Student: An asparagine on a helix of the target, an anti-sigma factor antagonist from Micromonospora, meets several side chains of this nanobody binder.

The target is: MIPIPTWQHHVRVEHDRSVLTLSGEIDVNAAARLLDLLTATINTAELVEVDVHAVEFIDSTVISALITARNTATAVGRRLVLVNATGRVRRILQITGVLDSLLPGSS

The starting binder is: EVQLLESGGGEVQPGGSLRLSCAASGSIFGIILSSWYRQAPGKQREWVSTITSSGFTLYAESVKGRFTISRDNAKNTLYLQMSSLRAEDTAVYYCARIGPVAPGSPRLTLYWGQGTLVTVKP

In silico complex, binder last:
Amino acid sequence: MIPIPTWQHHVRVEHDRSVLTLSGEIDVNAAARLLDLLTATINTAELVEVDVHAVEFIDSTVISALITARNTATAVGRRLVLVNATGRVRRILQITGVLDSLLPGSS
Amino acid sequence: EVQLLESGGGEVQPGGSLRLSCAASGSIFGIILSSWYRQAPGKQREWVSTITSSGFTLYAESVKGRFTISRDNAKNTLYLQMSSLRAEDTAVYYCARIGPVAPGSPRLTLYWGQGTLVTVKP
């Protein structure tokens, strides 16, 4: 019996950006795979938007993966940003003090 | 200093296969990811595929099921196996890698190869 994953992803590559859509509950058990996925998208476009509108749960390990991927993108002159953070996910990002660094339009 | 060199390009009929290679000329430390790109005449360079240091792979939709990215860690060589080639696959193919600017450096850069031409005859 193959377990049903608690989260899913989808990558859509457009001309000048890629949209990585995440959904479900993402926790410490997913953190290594999430970091691999985020890292893999850095080279797909100049801008990667990580869309979390359908994400129901994140924890500190997921936040660490996002920051690591964003820093890697910045180091090579690319951008990785979070979009559509609402509700609990947005509040967690605010409480941890990382919301502004992950949102588009920050400089 | 890392220098990347692609090989394996050439002319092929539609439906044919080619295997591209990308070798690094020096010691590579801390490579985070490796990718293939392509650029057709008059077009912008476009991403084709990526493999991470852990072996996770990602493909552009236009090549899924036809192209396979892989690497040989012992040789520090990146490969792209191309099958079921079509005329629209005609392009110069480039390898690219993200890694440190120098051994032990915390600074990262994107290294590019010089490219290898793949021509799929009409």
């Amino acid at each position: 019996m193959i377990p049903i994953p608690t989260w899913q992803h989808h990558v859509r590559v457009e001309h000048d950006r890629s949209v990585l859509t995440l959904s479900g509950e993402i926790d410490v058990n997913a953190a290594a795979r999430l970091l691999d996925l985020l890292t893999a998208t850095i080279n797909t476009a100049e801008l990667v938007e990580v869309d979390v509108h359908a994400v129901e749960f994140i924890d500190s390990t997921v936040i660490s993966a996002l920051i690591t991927a964003r820093n890697t993108a910045t180091a090579v002159g690319r951008r990785l940003v979070l979009v559509n953070a609402t509700g609990r996910v947005r509040r967690i990002l605010q409480i941890t003090g990382v919301l502004d660094s992950l949102l588009p339009g920050s400089s | 200093e890392v220098q990347l060199l692609e090989s394996g390009g050439g002319e092929v009929q539609p439906g044919g296969s080619l295997r591209l290679s990308c070798a690094a000329s020096g010691s590579i430390f801390g490579i985070i990811l490796s990718s293939w790109y392509r650029q057709a005449p008059g077009k912008q360079r476009e991403w084709v595929s990526t493999i991470t240091s852990s072996g996770f792979t990602l493909y552009a939709e236009s090549v899924k099921g036809r192209f396979t990215i892989s690497r040989d860690n012992a040789k520090n060589t990146l490969y792209l196996q191309m099958s079921s080639l079509r005329a629209e696959d005609t392009a110069v193919y480039y390898c690219a890698r993200i890694g440190p600017v120098a051994p032990g450096s915390p600074r990262l850069t994107l290294y590019w190869g010089q490219g290898t031409l793949v021509t799929v005859k009409p």

How do they fit together?

Tutor: Numbering each chain sequentially, that is target Asn43. The binder's CDR1 and framework surround it, CDR2 covers target Asp36 to Thr41, and CDR3 reaches target Ala75 and Val76. All structures and outcomes here are computed predictions, not measurements.

Student: Binder Ile32 grazes target Thr39 and Thr72. Does Ile32→Tyr make the binder less sticky?

Tutor: Yes, it is predicted to be less sticky. No reliable binding arrangement emerges, so contacts cannot explain why.

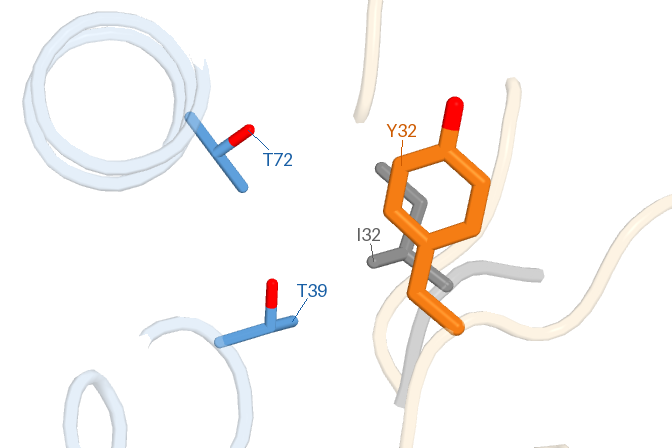
Ile32→Tyr, with the old side chain gray, the new one orange, and target Thr39 and Thr72 blue. Throughout, dashed lines are the polar contacts of just the one model drawn; only those that persist from model to model count as bonds in the text.

Student: Binder Thr52 rests on target Ala40. If Thr52→Val were the only difference, would binding stay the same?

Tutor: No, predicted binding increases greatly, and this variant becomes the incumbent, the design that mutations now build on. Valine packs against target Thr39 and Ala40. Swapping hydroxyl for methyl preserves the branched shape and probably suits their methyl groups.

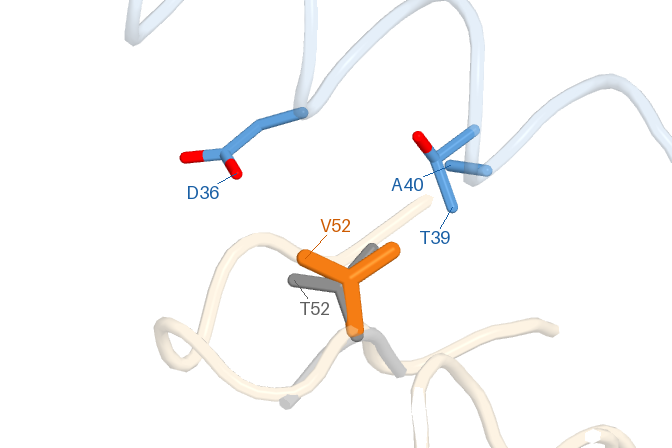
Thr52→Val beside target Asp36, Thr39 and Ala40.

Student: Binder Leu110 brushes target Asn43 and Val76. How does the Leu110→Arg variant bind compared with the incumbent?

Tutor: More tightly in the model, so it is kept. Arginine hydrogen-bonds to Asn43, and binder Leu108 gains contact with Val76, apparently outweighing the like charge of nearby target Arg78.

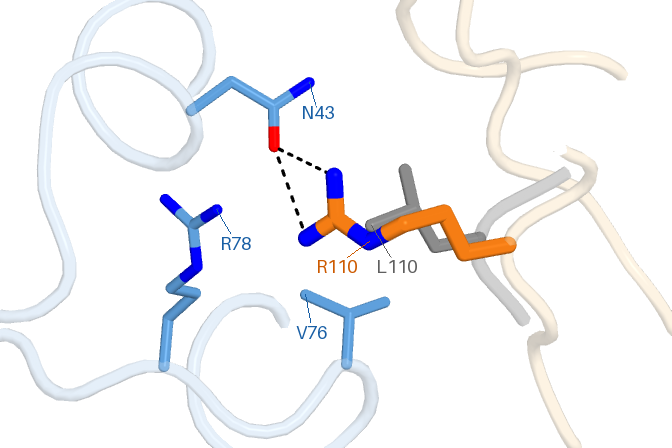
Leu110→Arg beside target Asn43, Val76 and Arg78.

Student: Binder Val52 lies against target Thr39 and Ala40. What does Val52→Lys do to predicted binding?

Tutor: Decline, a large one. The binder has no dependable placement; a long, charged chain probably fits this patch poorly.

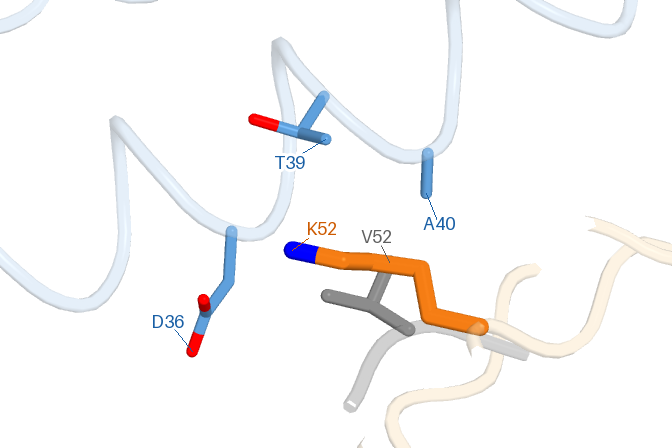
Val52→Lys beside target Asp36, Thr39 and Ala40.

Student: Would you expect Val52→Trp, at that same patch, to loosen the hold?

Tutor: Yes, the predicted hold loosens greatly. The complex is uncertain, but the bulky ring may lack room against the helix.

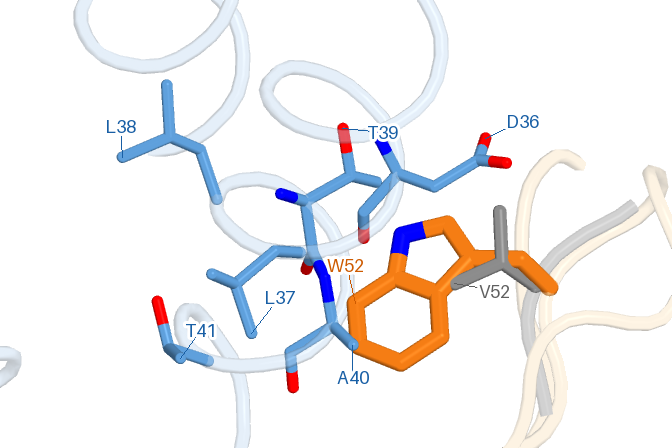
Val52→Trp laid onto the incumbent's pose, with target Asp36 through Thr41.

Student: Binder Ile98 leans on target Val76. Is the Ile98→Leu variant less sticky?

Tutor: Yes, by prediction. Leucine still meets Val76, so the contacts leave this unexplained; isoleucine's branching may fit better.

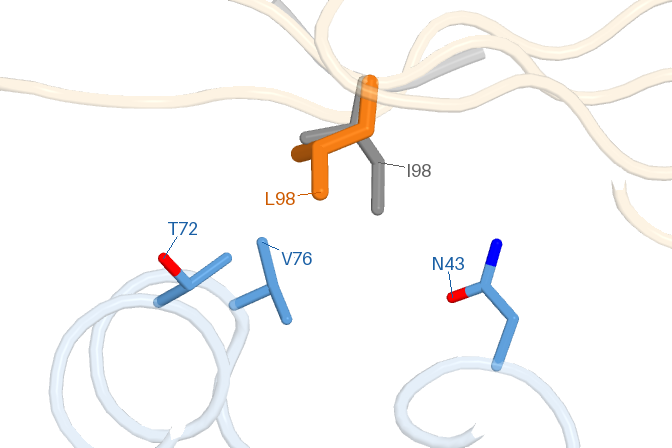
Ile98→Leu beside target Asn43, Thr72 and Val76.

Student: Back where binder Val52 meets target Thr39 and Ala40, would Val52→Pro alone leave binding the same?

Tutor: No, computed binding decreases sharply, with no trustworthy arrangement. Proline may distort the CDR2 backbone.

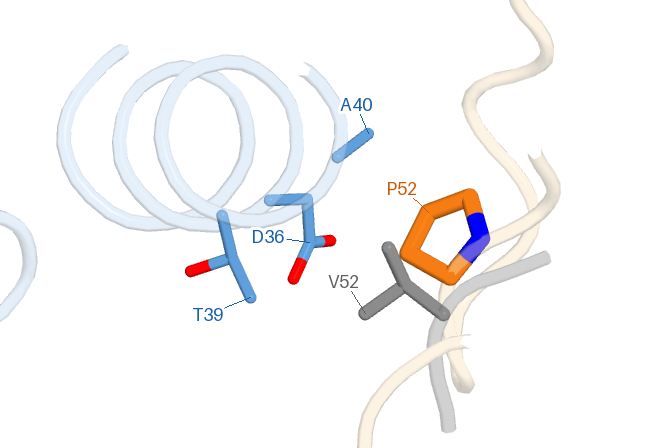
Val52→Pro beside target Asp36, Thr39 and Ala40.

Student: How does Val52→Ser, at the same contact, compare with the incumbent?

Tutor: It is predicted to bind more weakly. Serine hydrogen-bonds to target Asp36 and binder Leu33 reaches target Ala40, but these apparently cannot replace valine's packing. Binder Leu108 also leaves target Val76.

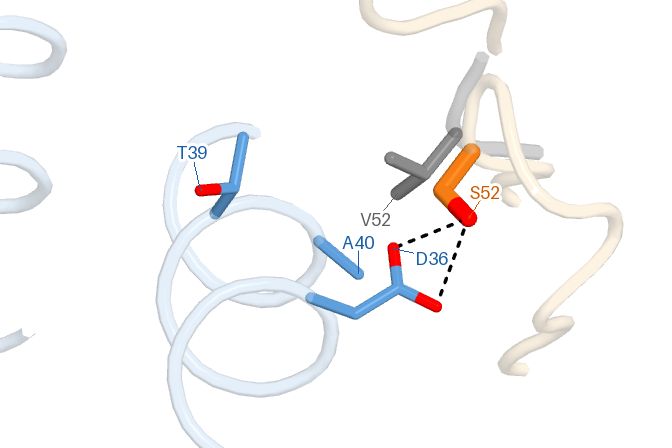
Val52→Ser beside target Asp36, Thr39 and Ala40.

Student: And a verdict on Val52→Ala there?

Tutor: Decline, predicted to be steep. Alanine makes no lasting target contact, probably being too short. Binder Leu33 trades target Asn43 for Ala40, and binder Leu108 loses target Val76.

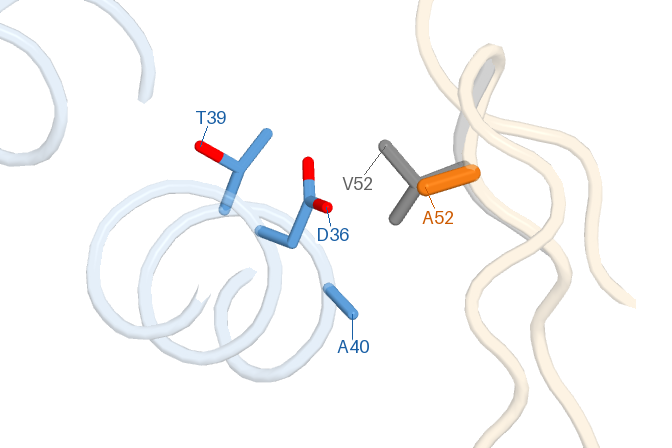
Val52→Ala beside target Asp36, Thr39 and Ala40.

Student: Binder Ser54 hydrogen-bonds to target Asp36. Would Ser54→Asp loosen the hold?

Tutor: Yes, greatly, in the model. The hydrogen bond gives way to neighboring negative charges, which likely repel.

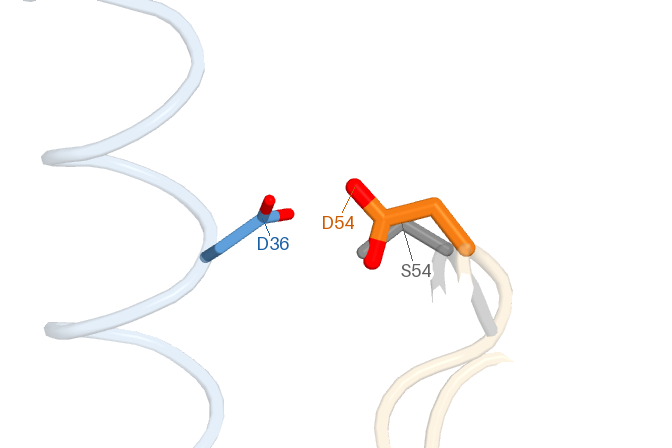
Ser54→Asp beside target Asp36.

Student: Binder Thr50 sits against target Ala40. Does Thr50→Arg make the binder less sticky?

Tutor: Yes, far less, by prediction. No convincing complex emerges; arginine is perhaps too long for this spot.

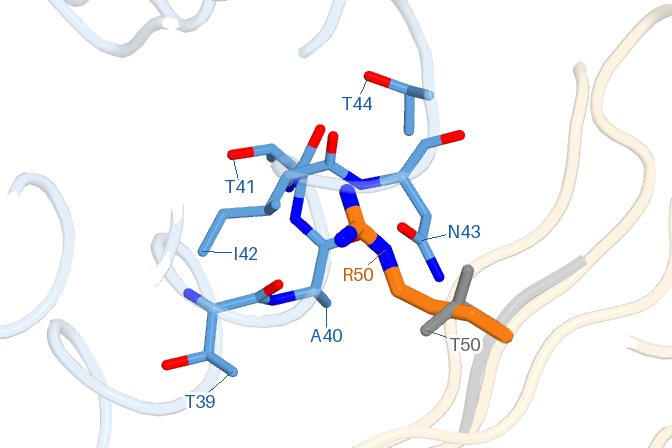
Thr50→Arg laid onto the incumbent's pose, with target Thr39 through Thr44.

Student: Binder Leu33 contacts target Thr39 and Asn43. With only Leu33→Ser changed, would binding stay the same?

Tutor: No, modelled binding increases, making this the incumbent. Serine hydrogen-bonds to Asn43, plausibly suiting its amide better. Binder Thr50 gains packing with Asn43, and binder Leu108 trades target Val76 for Thr72. Meanwhile, binder Leu58 loses target Thr41, and binder Arg110 loses its bond to Asn43.

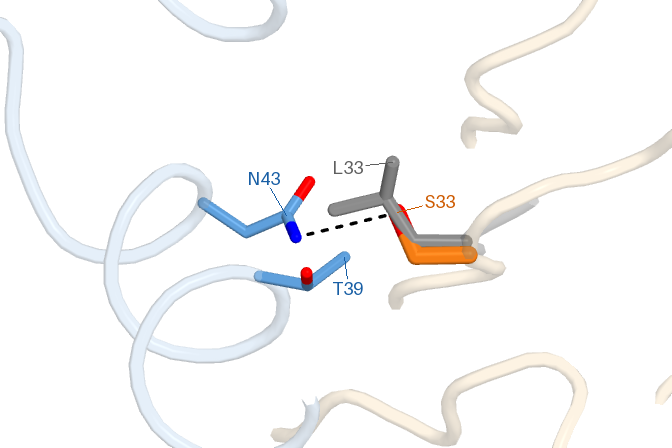
Leu33→Ser beside target Thr39 and Asn43.

Student: Binder Ile98 still touches target Val76. How does the Ile98→Lys variant bind by comparison?

Tutor: More weakly, the prediction says. Lysine keeps Val76 and hydrogen-bonds to target Asn43, but binder Ser35 and Thr50 lose their Asn43 contacts, and binder Phe56 loses target Arg33. The new bond seems to cost more than it brings.

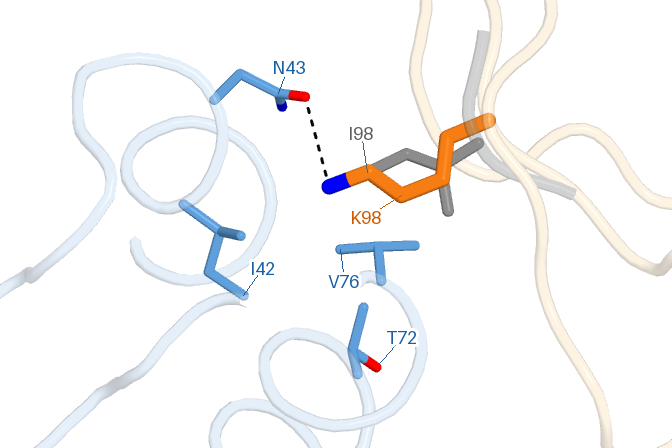
Ile98→Lys beside target Ile42, Asn43, Thr72 and Val76.

Student: Binder Thr109 skims target Val76. What is the consequence of Thr109→Trp?

Tutor: None, essentially, for predicted binding, so threonine stays. Tryptophan also just skims Val76, suggesting a peripheral position.

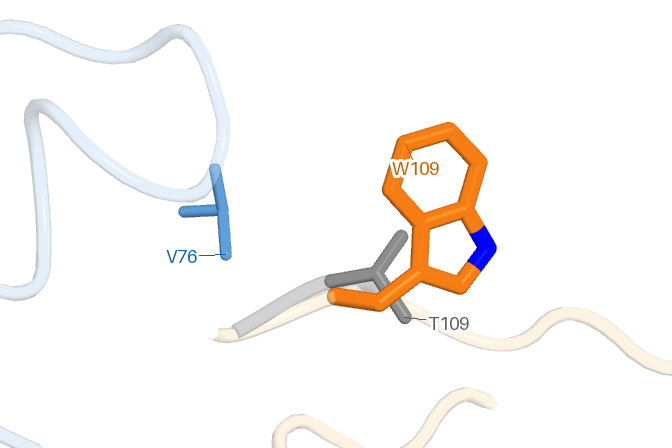
Thr109→Trp beside target Val76.

Student: Binder Thr50 now touches target Ala40 and Asn43. Would you expect Thr50→Ile to loosen the hold?

Tutor: Yes, the computed hold is far looser. Isoleucine keeps both contacts, but Asn43 loses its hydrogen bond with binder Ser35 and its packing with binder Trp47. Extra bulk may disturb those neighbors.

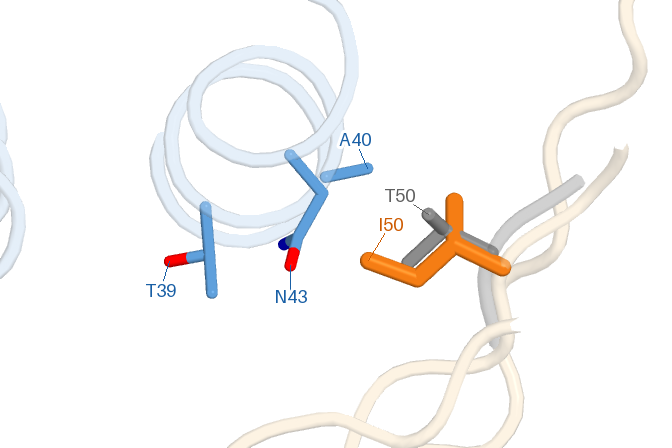
Thr50→Ile beside target Thr39, Ala40 and Asn43.

Student: Binder Ser35 hydrogen-bonds to target Asn43. Is the Ser35→Met variant less sticky?

Tutor: Yes, in the model. Methionine merely presses against Asn43, and binder Thr50 loses contact with that asparagine. A small hydroxyl probably serves the amide better.

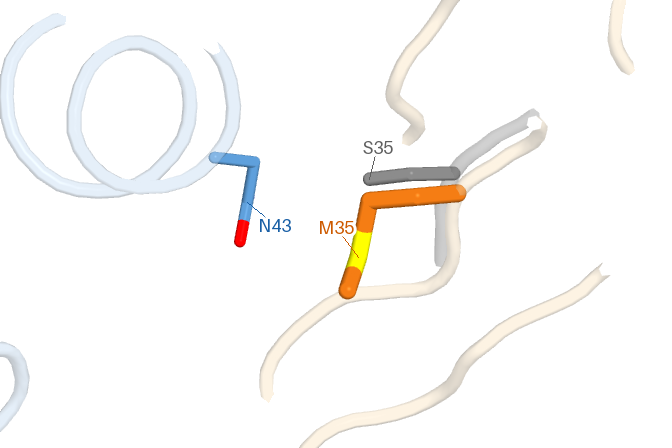
Ser35→Met beside target Asn43.

Student: Which design is best overall?

Tutor: The one carrying Leu33→Ser, Thr52→Val and Leu110→Arg, predicted to bind far better than the start, with a confidently modelled interface.

Its sequence is: EVQLLESGGGEVQPGGSLRLSCAASGSIFGIISSSWYRQAPGKQREWVSTIVSSGFTLYAESVKGRFTISRDNAKNTLYLQMSSLRAEDTAVYYCARIGPVAPGSPRLTRYWGQGTLVTVKP

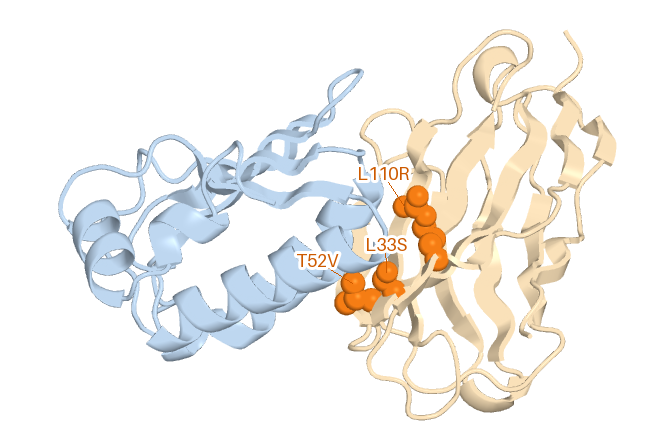
The final complex, with the target pale blue, the binder pale orange, and side chains differing from the start as orange spheres.

Student: What does this target want from a binder?

Tutor: The predictions favor small polar side chains around target Asn43: binder Ser33 and Ser35 for hydrogen bonds, and Thr50 for packing. Binder Tyr37 bonds to that asparagine's backbone, while binder Trp47 covers it along with target Val13 and Thr44.

Over target Ala40, they favor a nonpolar surface made of the binder's compact, branched Val52 with Phe56 and Leu58. Target Asp36 suits a neutral hydrogen-bond donor such as binder Ser54. In CDR3, Ile98 and Arg110 pack against target Val76, and Leu108 against target Thr72 and Ala75.

On the binder, the predictions disfavor negative charge at 54, tyrosine at 32, leucine or lysine at 98, every tested alternative to valine at 52, and larger side chains at 35 or 50, which appear to disrupt the contacts around target Asn43.